Interviewer: The target is a DUF4160 domain-containing protein from Gammaproteobacteria.

Target sequence: MPVISRFYGILIAMYFNDHNPPHFHAKYSGYEALFAFDGTILEGELPKRAATFVQEWIGMHKSELEENWRRAKAGEPLNYIAPLE

Starting binder: SKEKKKLFDEIFDILAEMLEVAGGDKELRKIALGLFRKHDAAMEGDSMSVEELKAFKRFAEFVLKKFKEIKANQ

Backbone model:
Amino acid sequence: MPVISRFYGILIAMYFNDHNPPHFHAKYSGYEALFAFDGTILEGELPKRAATFVQEWIGMHKSELEENWRRAKAGEPLNYIAPLE
Amino acid sequence: SKEKKKLFDEIFDILAEMLEVAGGDKELRKIALGLFRKHDAAMEGDSMSVEELKAFKRFAEFVLKKFKEIKANQ
Repeated sequence: MPVISRFYGILIAMYFNDHNPPHFHAKYSGYEALFAFDGTILEGELPKRAATFVQEWIGMHKSELEENWRRAKAGEPLNYIAPLE
Repeated sequence: SKEKKKLFDEIFDILAEMLEVAGGDKELRKIALGLFRKHDAAMEGDSMSVEELKAFKRFAEFVLKKFKEIKANQ
């Protein structure tokens, strides 16, 4: 699992050559949700406060997420993104 | 177990509220982040019993109460 960030027990992962639209996976306590880079939950769910943390993090790192998506589609190494603090 | 999962979720919510109450206070945030690291390690390693998690929850509740008292005096 290509982990690109981790904070508050939430794992953020982005998979190489994944399906559109652009997204990442957030995992927490057996929950999993797919997030678009505008914060929309495309699939799955997280507990409310965990989802809010992820959405806050997206707002700070949108361009880095877009670059990682481009890298993932191209088969390039992904960048680790700074955790939410 | 279902009981442990419920306790982990409850503790997470308490710790999340600590960060909300702390706002920009660096010392309060440092404390909350330390508890988040303990919570994360316990969940990943499955290293705490139900009773230890109940104790962790009570401690987190106490700390949250103290955060609120500190902020109320500002």

Designer: All structures and effects on binding here are model predictions, with nothing measured.

Interviewer: The first trial is D13K, in the binder's first helix. What does Asp13 touch?

Designer: That is unclear, since the starting binder has no reliable docked position. The mutation comes out behind in the prediction and is dropped. The variant is equally hard to place, so contacts cannot explain the charge reversal's cost.

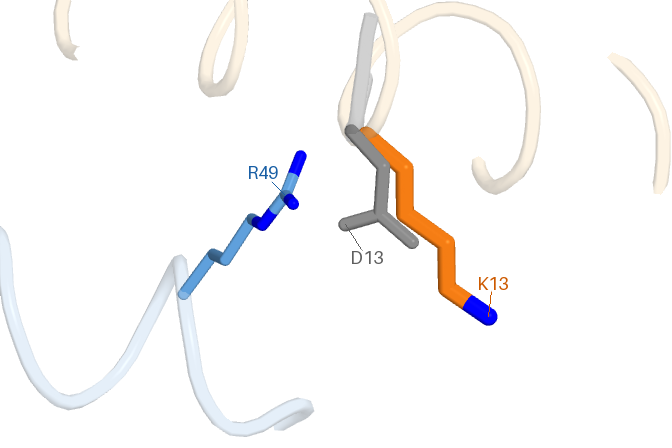
D13K near target Arg49, with the old side chain gray, the new one orange and target residues blue. Only one of the repeated predictions is pictured each time, with dashes for its possible hydrogen bonds; the text counts only contacts that most of the models share.

Interviewer: And M43T, in the second helix?

Designer: Met43 has no dependable contacts either. Threonine is predicted to be tolerated, but docking remains uncertain and the starting design stays the baseline.

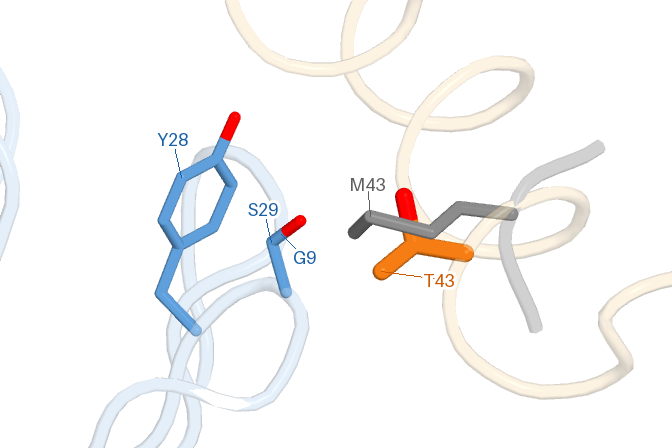
M43T with target Gly9, Tyr28 and Ser29.

Interviewer: What about D40T, on that same unplaced helix?

Designer: It is predicted to strengthen binding and becomes the baseline. The binder now docks convincingly, with Thr40 resting on target Gly9 and hydrogen bonding to its backbone. Glycine leaves that loop's backbone accessible, which probably suits a small, neutral hydroxyl-bearing residue better than a carboxylate.

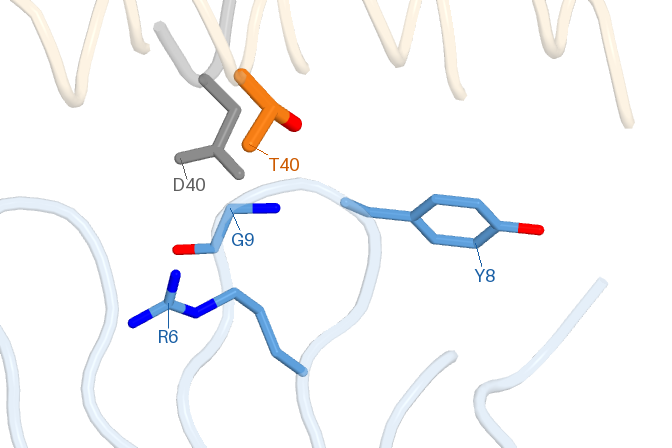
D40T with target Arg6, Tyr8 and Gly9.

Interviewer: Next come E17W and F36M. Glu17 grazes target Arg49, while Phe36 lies against target Tyr8 and Phe53.

Designer: The pair is computed to be favorable, and both carry forward. Trp17 still only brushes Arg49, and Met36 keeps Tyr8 without Phe53. Flexible methionine may fit more comfortably, but neither mutation can take sole credit.

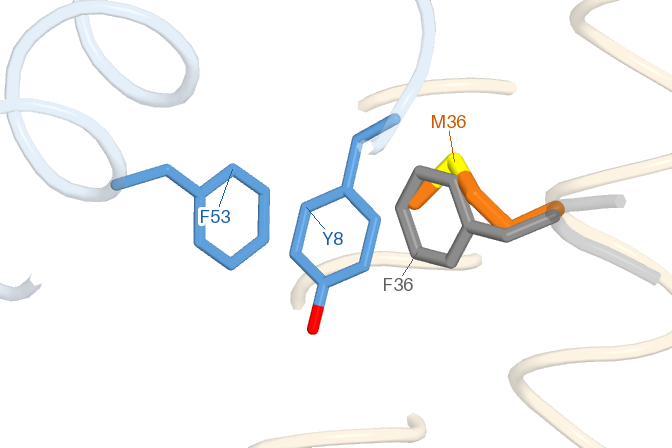
F36M with target Tyr8 and Phe53.

Interviewer: What of D9L, M18Q and L19I? Asp9 skims target Ser29 and Tyr31, Met18 has no lasting contact, and Leu19 meets target Tyr8 and Phe53.

Designer: Together they are expected to enhance affinity, so all join the baseline. Leu9 packs against Tyr31, Ile19 retains Tyr8, and Gln18 stays off the target. Leucine is a plausible partner for an aromatic ring, though the individual contributions are unresolved.

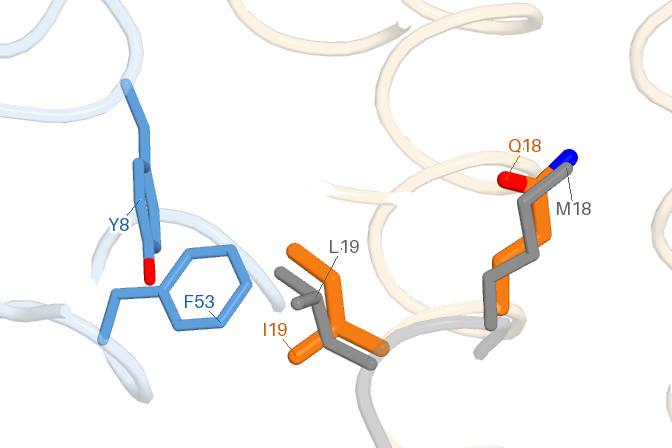
L19I and M18Q with target Tyr8 and Phe53.

Interviewer: Suppose L9D and W17E restore the original residues, replacing the leucine on target Tyr31 and the tryptophan at the edge of target Arg49?

Designer: The prediction is about level, and the baseline stands. Asp9 hydrogen bonds to target Ser29, perhaps offsetting the lost packing, while Glu17 grazes Arg49. The earlier gains may therefore owe more to the accompanying mutations.

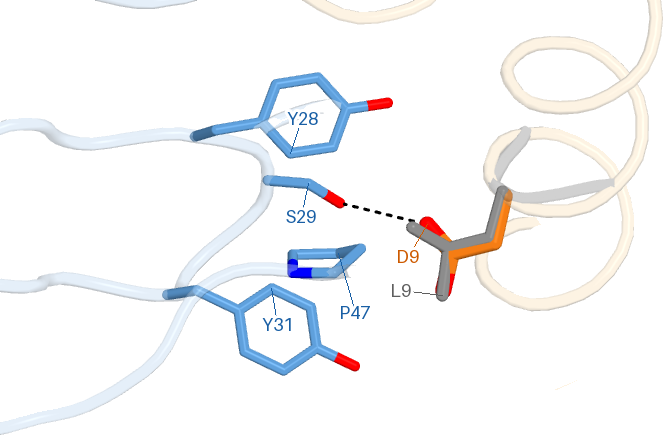
L9D with target Tyr28, Ser29, Tyr31 and Pro47.

Interviewer: Now E20W, L33V and T40F. Glu20 forms a salt bridge with target Arg49, Leu33 leans on target Tyr8, and Thr40 bonds to target Gly9.

Designer: This is predicted to be severely damaging and is discarded. The binder no longer docks reliably. Losing the charge pair, shortening a packing residue or crowding the glycine loop could each contribute.

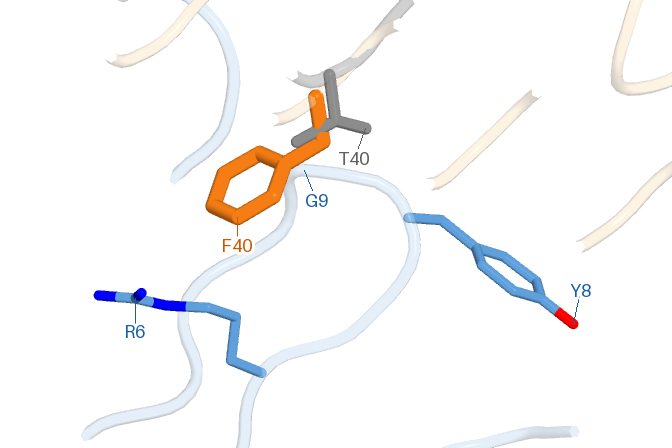
T40F with target Arg6, Tyr8 and Gly9.

Interviewer: How about I19L with E20M, changing the isoleucine on target Tyr8 and the glutamate paired with target Arg49?

Designer: They are expected to reduce affinity, so neither stays. Leu19 still meets Tyr8, and binder Leu9 picks up target Pro47, but Met20 has no stable partner. The missing salt bridge is a likely cause, although the change at 19 may share the blame.

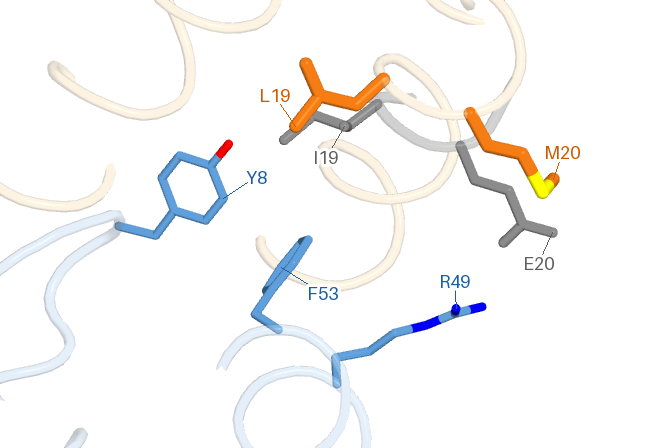
I19L and E20M with target Tyr8, Arg49 and Phe53.

Interviewer: In the second helix, Arg29 hydrogen bonds to the backbone of target Glu85, and Glu44 brushes target Gly9. What do R29Q and E44S do?

Designer: They come out far behind in the prediction and are set aside. Docking becomes uncertain. Glutamine may be too short to replace arginine's bond, but the serine's effect cannot be separated out.

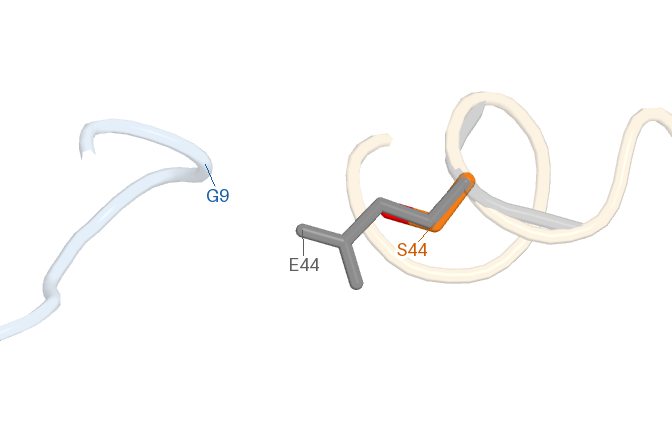
E44S with target Gly9, the variant overlaid on the earlier design's pose.

Interviewer: Take F12Y, T40S and E44A. Phe12 nestles among target Tyr28, Arg49, Ala50 and Phe53, while Thr40 and Glu44 flank target Gly9.

Designer: The combination is computed to be strongly unfavorable, and the baseline holds. Tyr12 keeps those neighbors and adds packing and a backbone hydrogen bond with target Tyr8. Binder Leu9 gains target Tyr28 and Pro47, and binder His39 also meets Tyr28. However, Ser40 keeps its hydrogen bond without the packing, and Ala44 loses touch. Those losses, or a hydroxyl in a largely nonpolar pocket, may outweigh the additions.

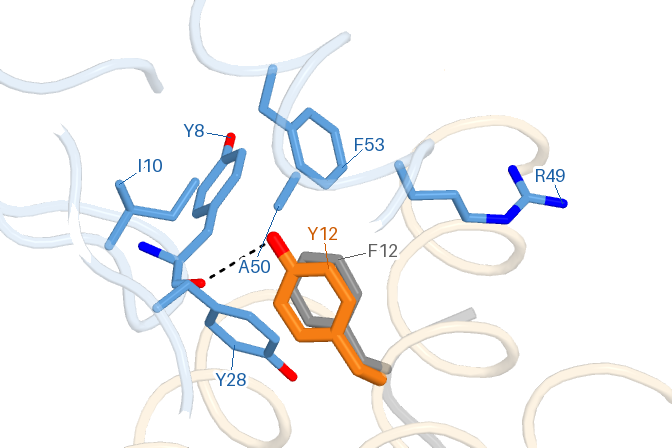
F12Y with target Tyr8, Ile10, Tyr28, Arg49, Ala50 and Phe53.

Interviewer: And F8G with E27P? The binder's Phe8 only grazes target Tyr28, and Glu27 makes no regular contact.

Designer: They are predicted to be advantageous and form the new baseline. Neither new residue adds a contact, but other positions shift. Asp13 goes from packing on target Arg49 to a salt bridge with it, Trp17 settles against that arginine, and Leu9 gains Tyr28 as Met43 leaves it. Removing a bulky ring or stiffening the second helix's start may reseat the binder.

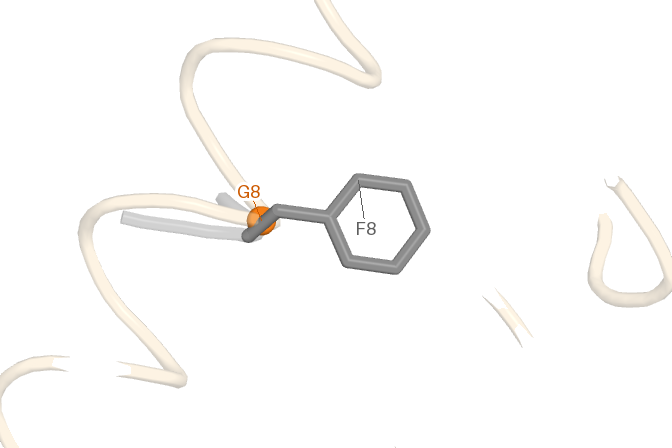
F8G, with no target residue near enough to draw.

Interviewer: What about F12Y with W17D, altering the phenylalanine in its pocket and the tryptophan on target Arg49?

Designer: That is predicted to weaken binding greatly, and is not kept. Tyr12 again bonds to target Tyr8's backbone. Asp17 forms a salt bridge with Arg49, but Asp13 trades its own for a backbone hydrogen bond. Binder Ile19 loses target Phe53, and Leu9 swaps target Tyr31 for Pro47 as Lys5 takes up Tyr31. Tyr12 is a recurring suspect, though it never appears alone.

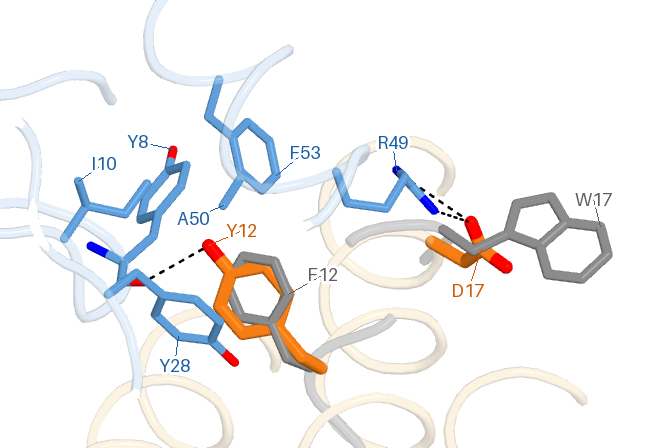
F12Y and W17D with target Tyr8, Ile10, Tyr28, Arg49, Ala50 and Phe53.

Interviewer: M36F and T40D bring back starting residues. Met36 currently sits on target Tyr8, and Thr40 on target Gly9.

Designer: The reversal is expected to reduce affinity sharply, so the baseline remains. Reliable docking disappears, consistent with threonine's earlier role in establishing it, though Phe36 may also contribute.

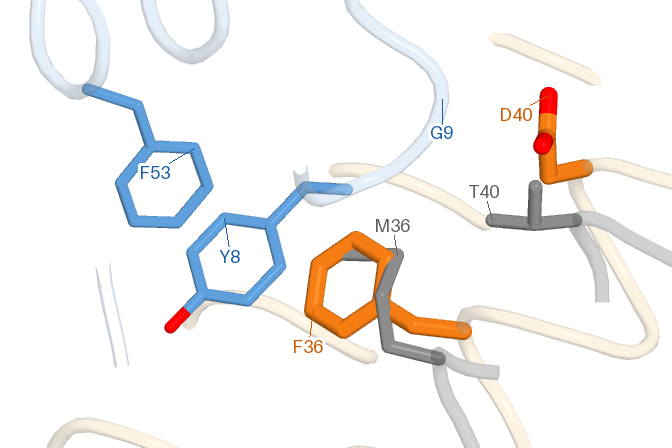
M36F and T40D with target Tyr8, Gly9 and Phe53.

Interviewer: Then D13A and E44R? Asp13 pairs with target Arg49, and Glu44 lightly touches target Arg6 and Gly9.

Designer: The prediction puts this far behind, and both are dropped. Ala13 offers Arg49 only a backbone hydrogen bond, while Arg44 brings positive charge close to Arg6. Lost attraction and added repulsion probably compound each other.

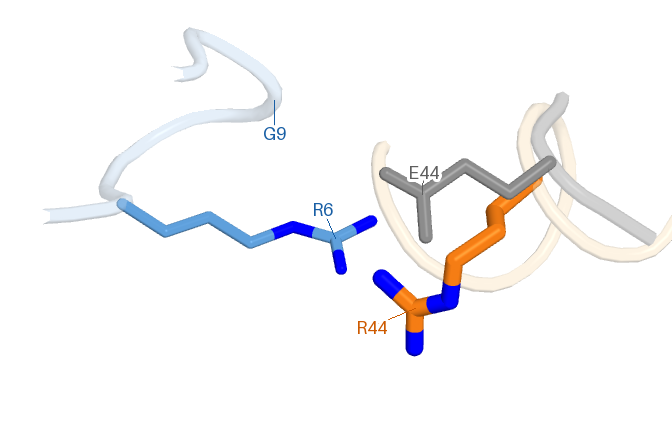
E44R with target Arg6 and Gly9.

Interviewer: What does T40L do alone, replacing the threonine against target Gly9?

Designer: It is computed to be highly unfavorable, and threonine stays. Leu40 touches both Gly9 and target Tyr8, but binder Met36 loses its hold on that tyrosine. The larger side chain seems to displace a useful neighbor, and it has no hydroxyl to offer the loop.

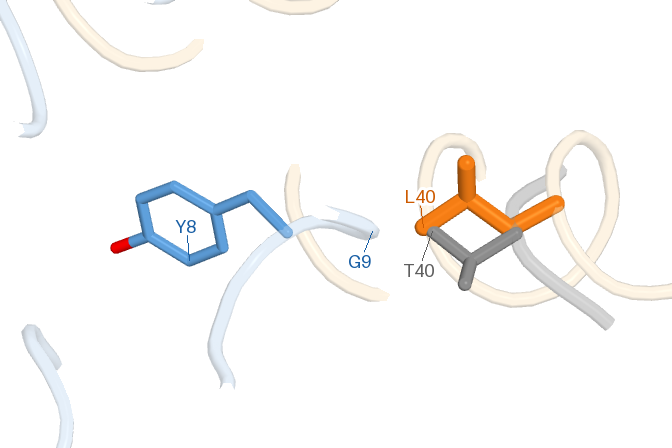
T40L with target Tyr8 and Gly9.

Interviewer: And A16S, where alanine is tucked against target Arg49 and Phe53?

Designer: It is predicted to weaken binding and is not adopted. Ser16 has the same partners, so contacts alone don't explain it. A hydroxyl may be costly to bury there, and serine favors helices less than alanine does.

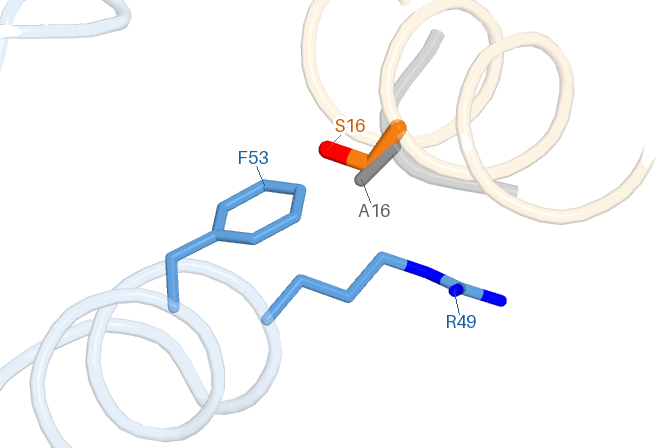
A16S with target Arg49 and Phe53.

Interviewer: How does E44M fare, given the glutamate's slight contact with target Arg6 and Gly9?

Designer: It comes out behind in the prediction, so glutamate is retained. Met44 merely brushes Arg6. Negative charge near that arginine may help without a salt bridge, which would also fit the variants containing serine, alanine or arginine here.

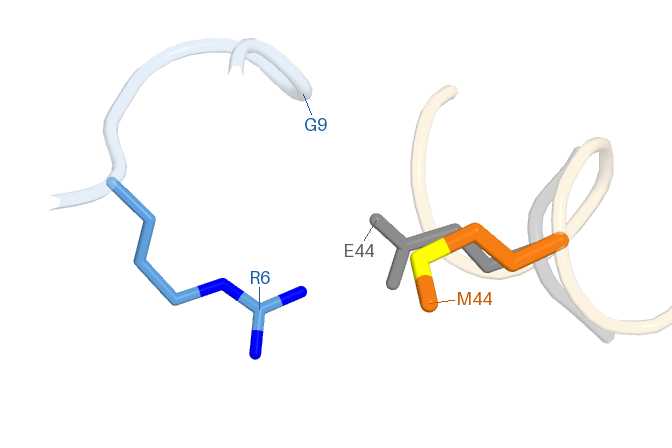
E44M with target Arg6 and Gly9.

Interviewer: What about D13L and T40Q, replacing the aspartate paired with target Arg49 and the threonine on target Gly9?

Designer: They are predicted to be very damaging and are discarded. The binder cannot be placed with confidence. Leucine cannot form the salt bridge, and glutamine may be too long beside the loop, but their shares are unknown.

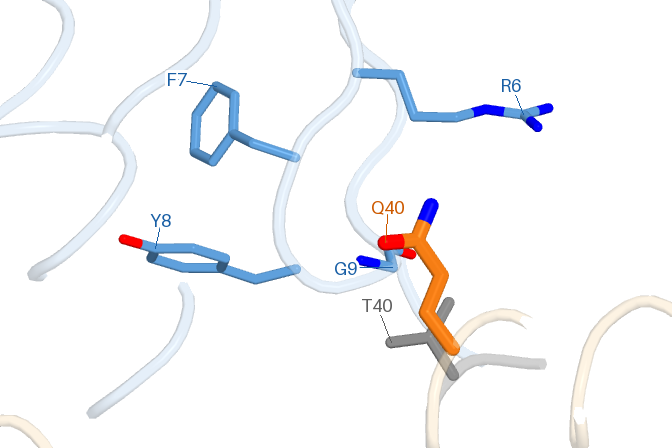
T40Q with target Arg6, Phe7, Tyr8 and Gly9.

Interviewer: Which design is best overall?

Designer: The baseline carrying F8G, D9L, E17W, M18Q, L19I, E27P, F36M and D40T. It comes out far ahead of the start in the prediction, with a confidently modelled interface.

Final binder: SKEKKKLGLEIFDILAWQIEVAGGDKPLRKIALGLMRKHTAAMEGDSMSVEELKAFKRFAEFVLKKFKEIKANQ

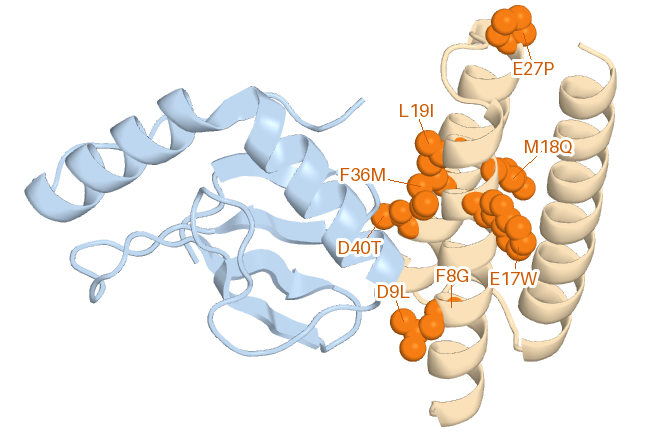
The final complex, with the target pale blue, the binder pale orange and side chains differing from the start as orange spheres.

Interviewer: So what does this target want from a binder?

Designer: The predictions favor nonpolar packing on its aromatic residues, bordered by acidic side chains. On the binder's first helix, Phe12 fills the pocket formed by target Tyr28, Arg49, Ala50 and Phe53, with small Ala16 alongside. Asp13 and Glu20 pair with Arg49. Ile19, Leu33 and Met36 cover target Tyr8, with Ile19 also reaching Phe53. Leu9 and Trp17 add packing but appear more replaceable.

On the second helix, the predictions favor compact threonine at 40 against target Gly9 and glutamate at 44 near target Arg6, with Arg29 reaching the backbone of target Glu85.

The clearest things to avoid are leucine or aspartate at 40, serine at 16 and methionine at 44. Tyrosine at 12, removal of the acids around Arg49 and positive charge beside Arg6 also look risky, though that evidence comes mostly from combined mutations.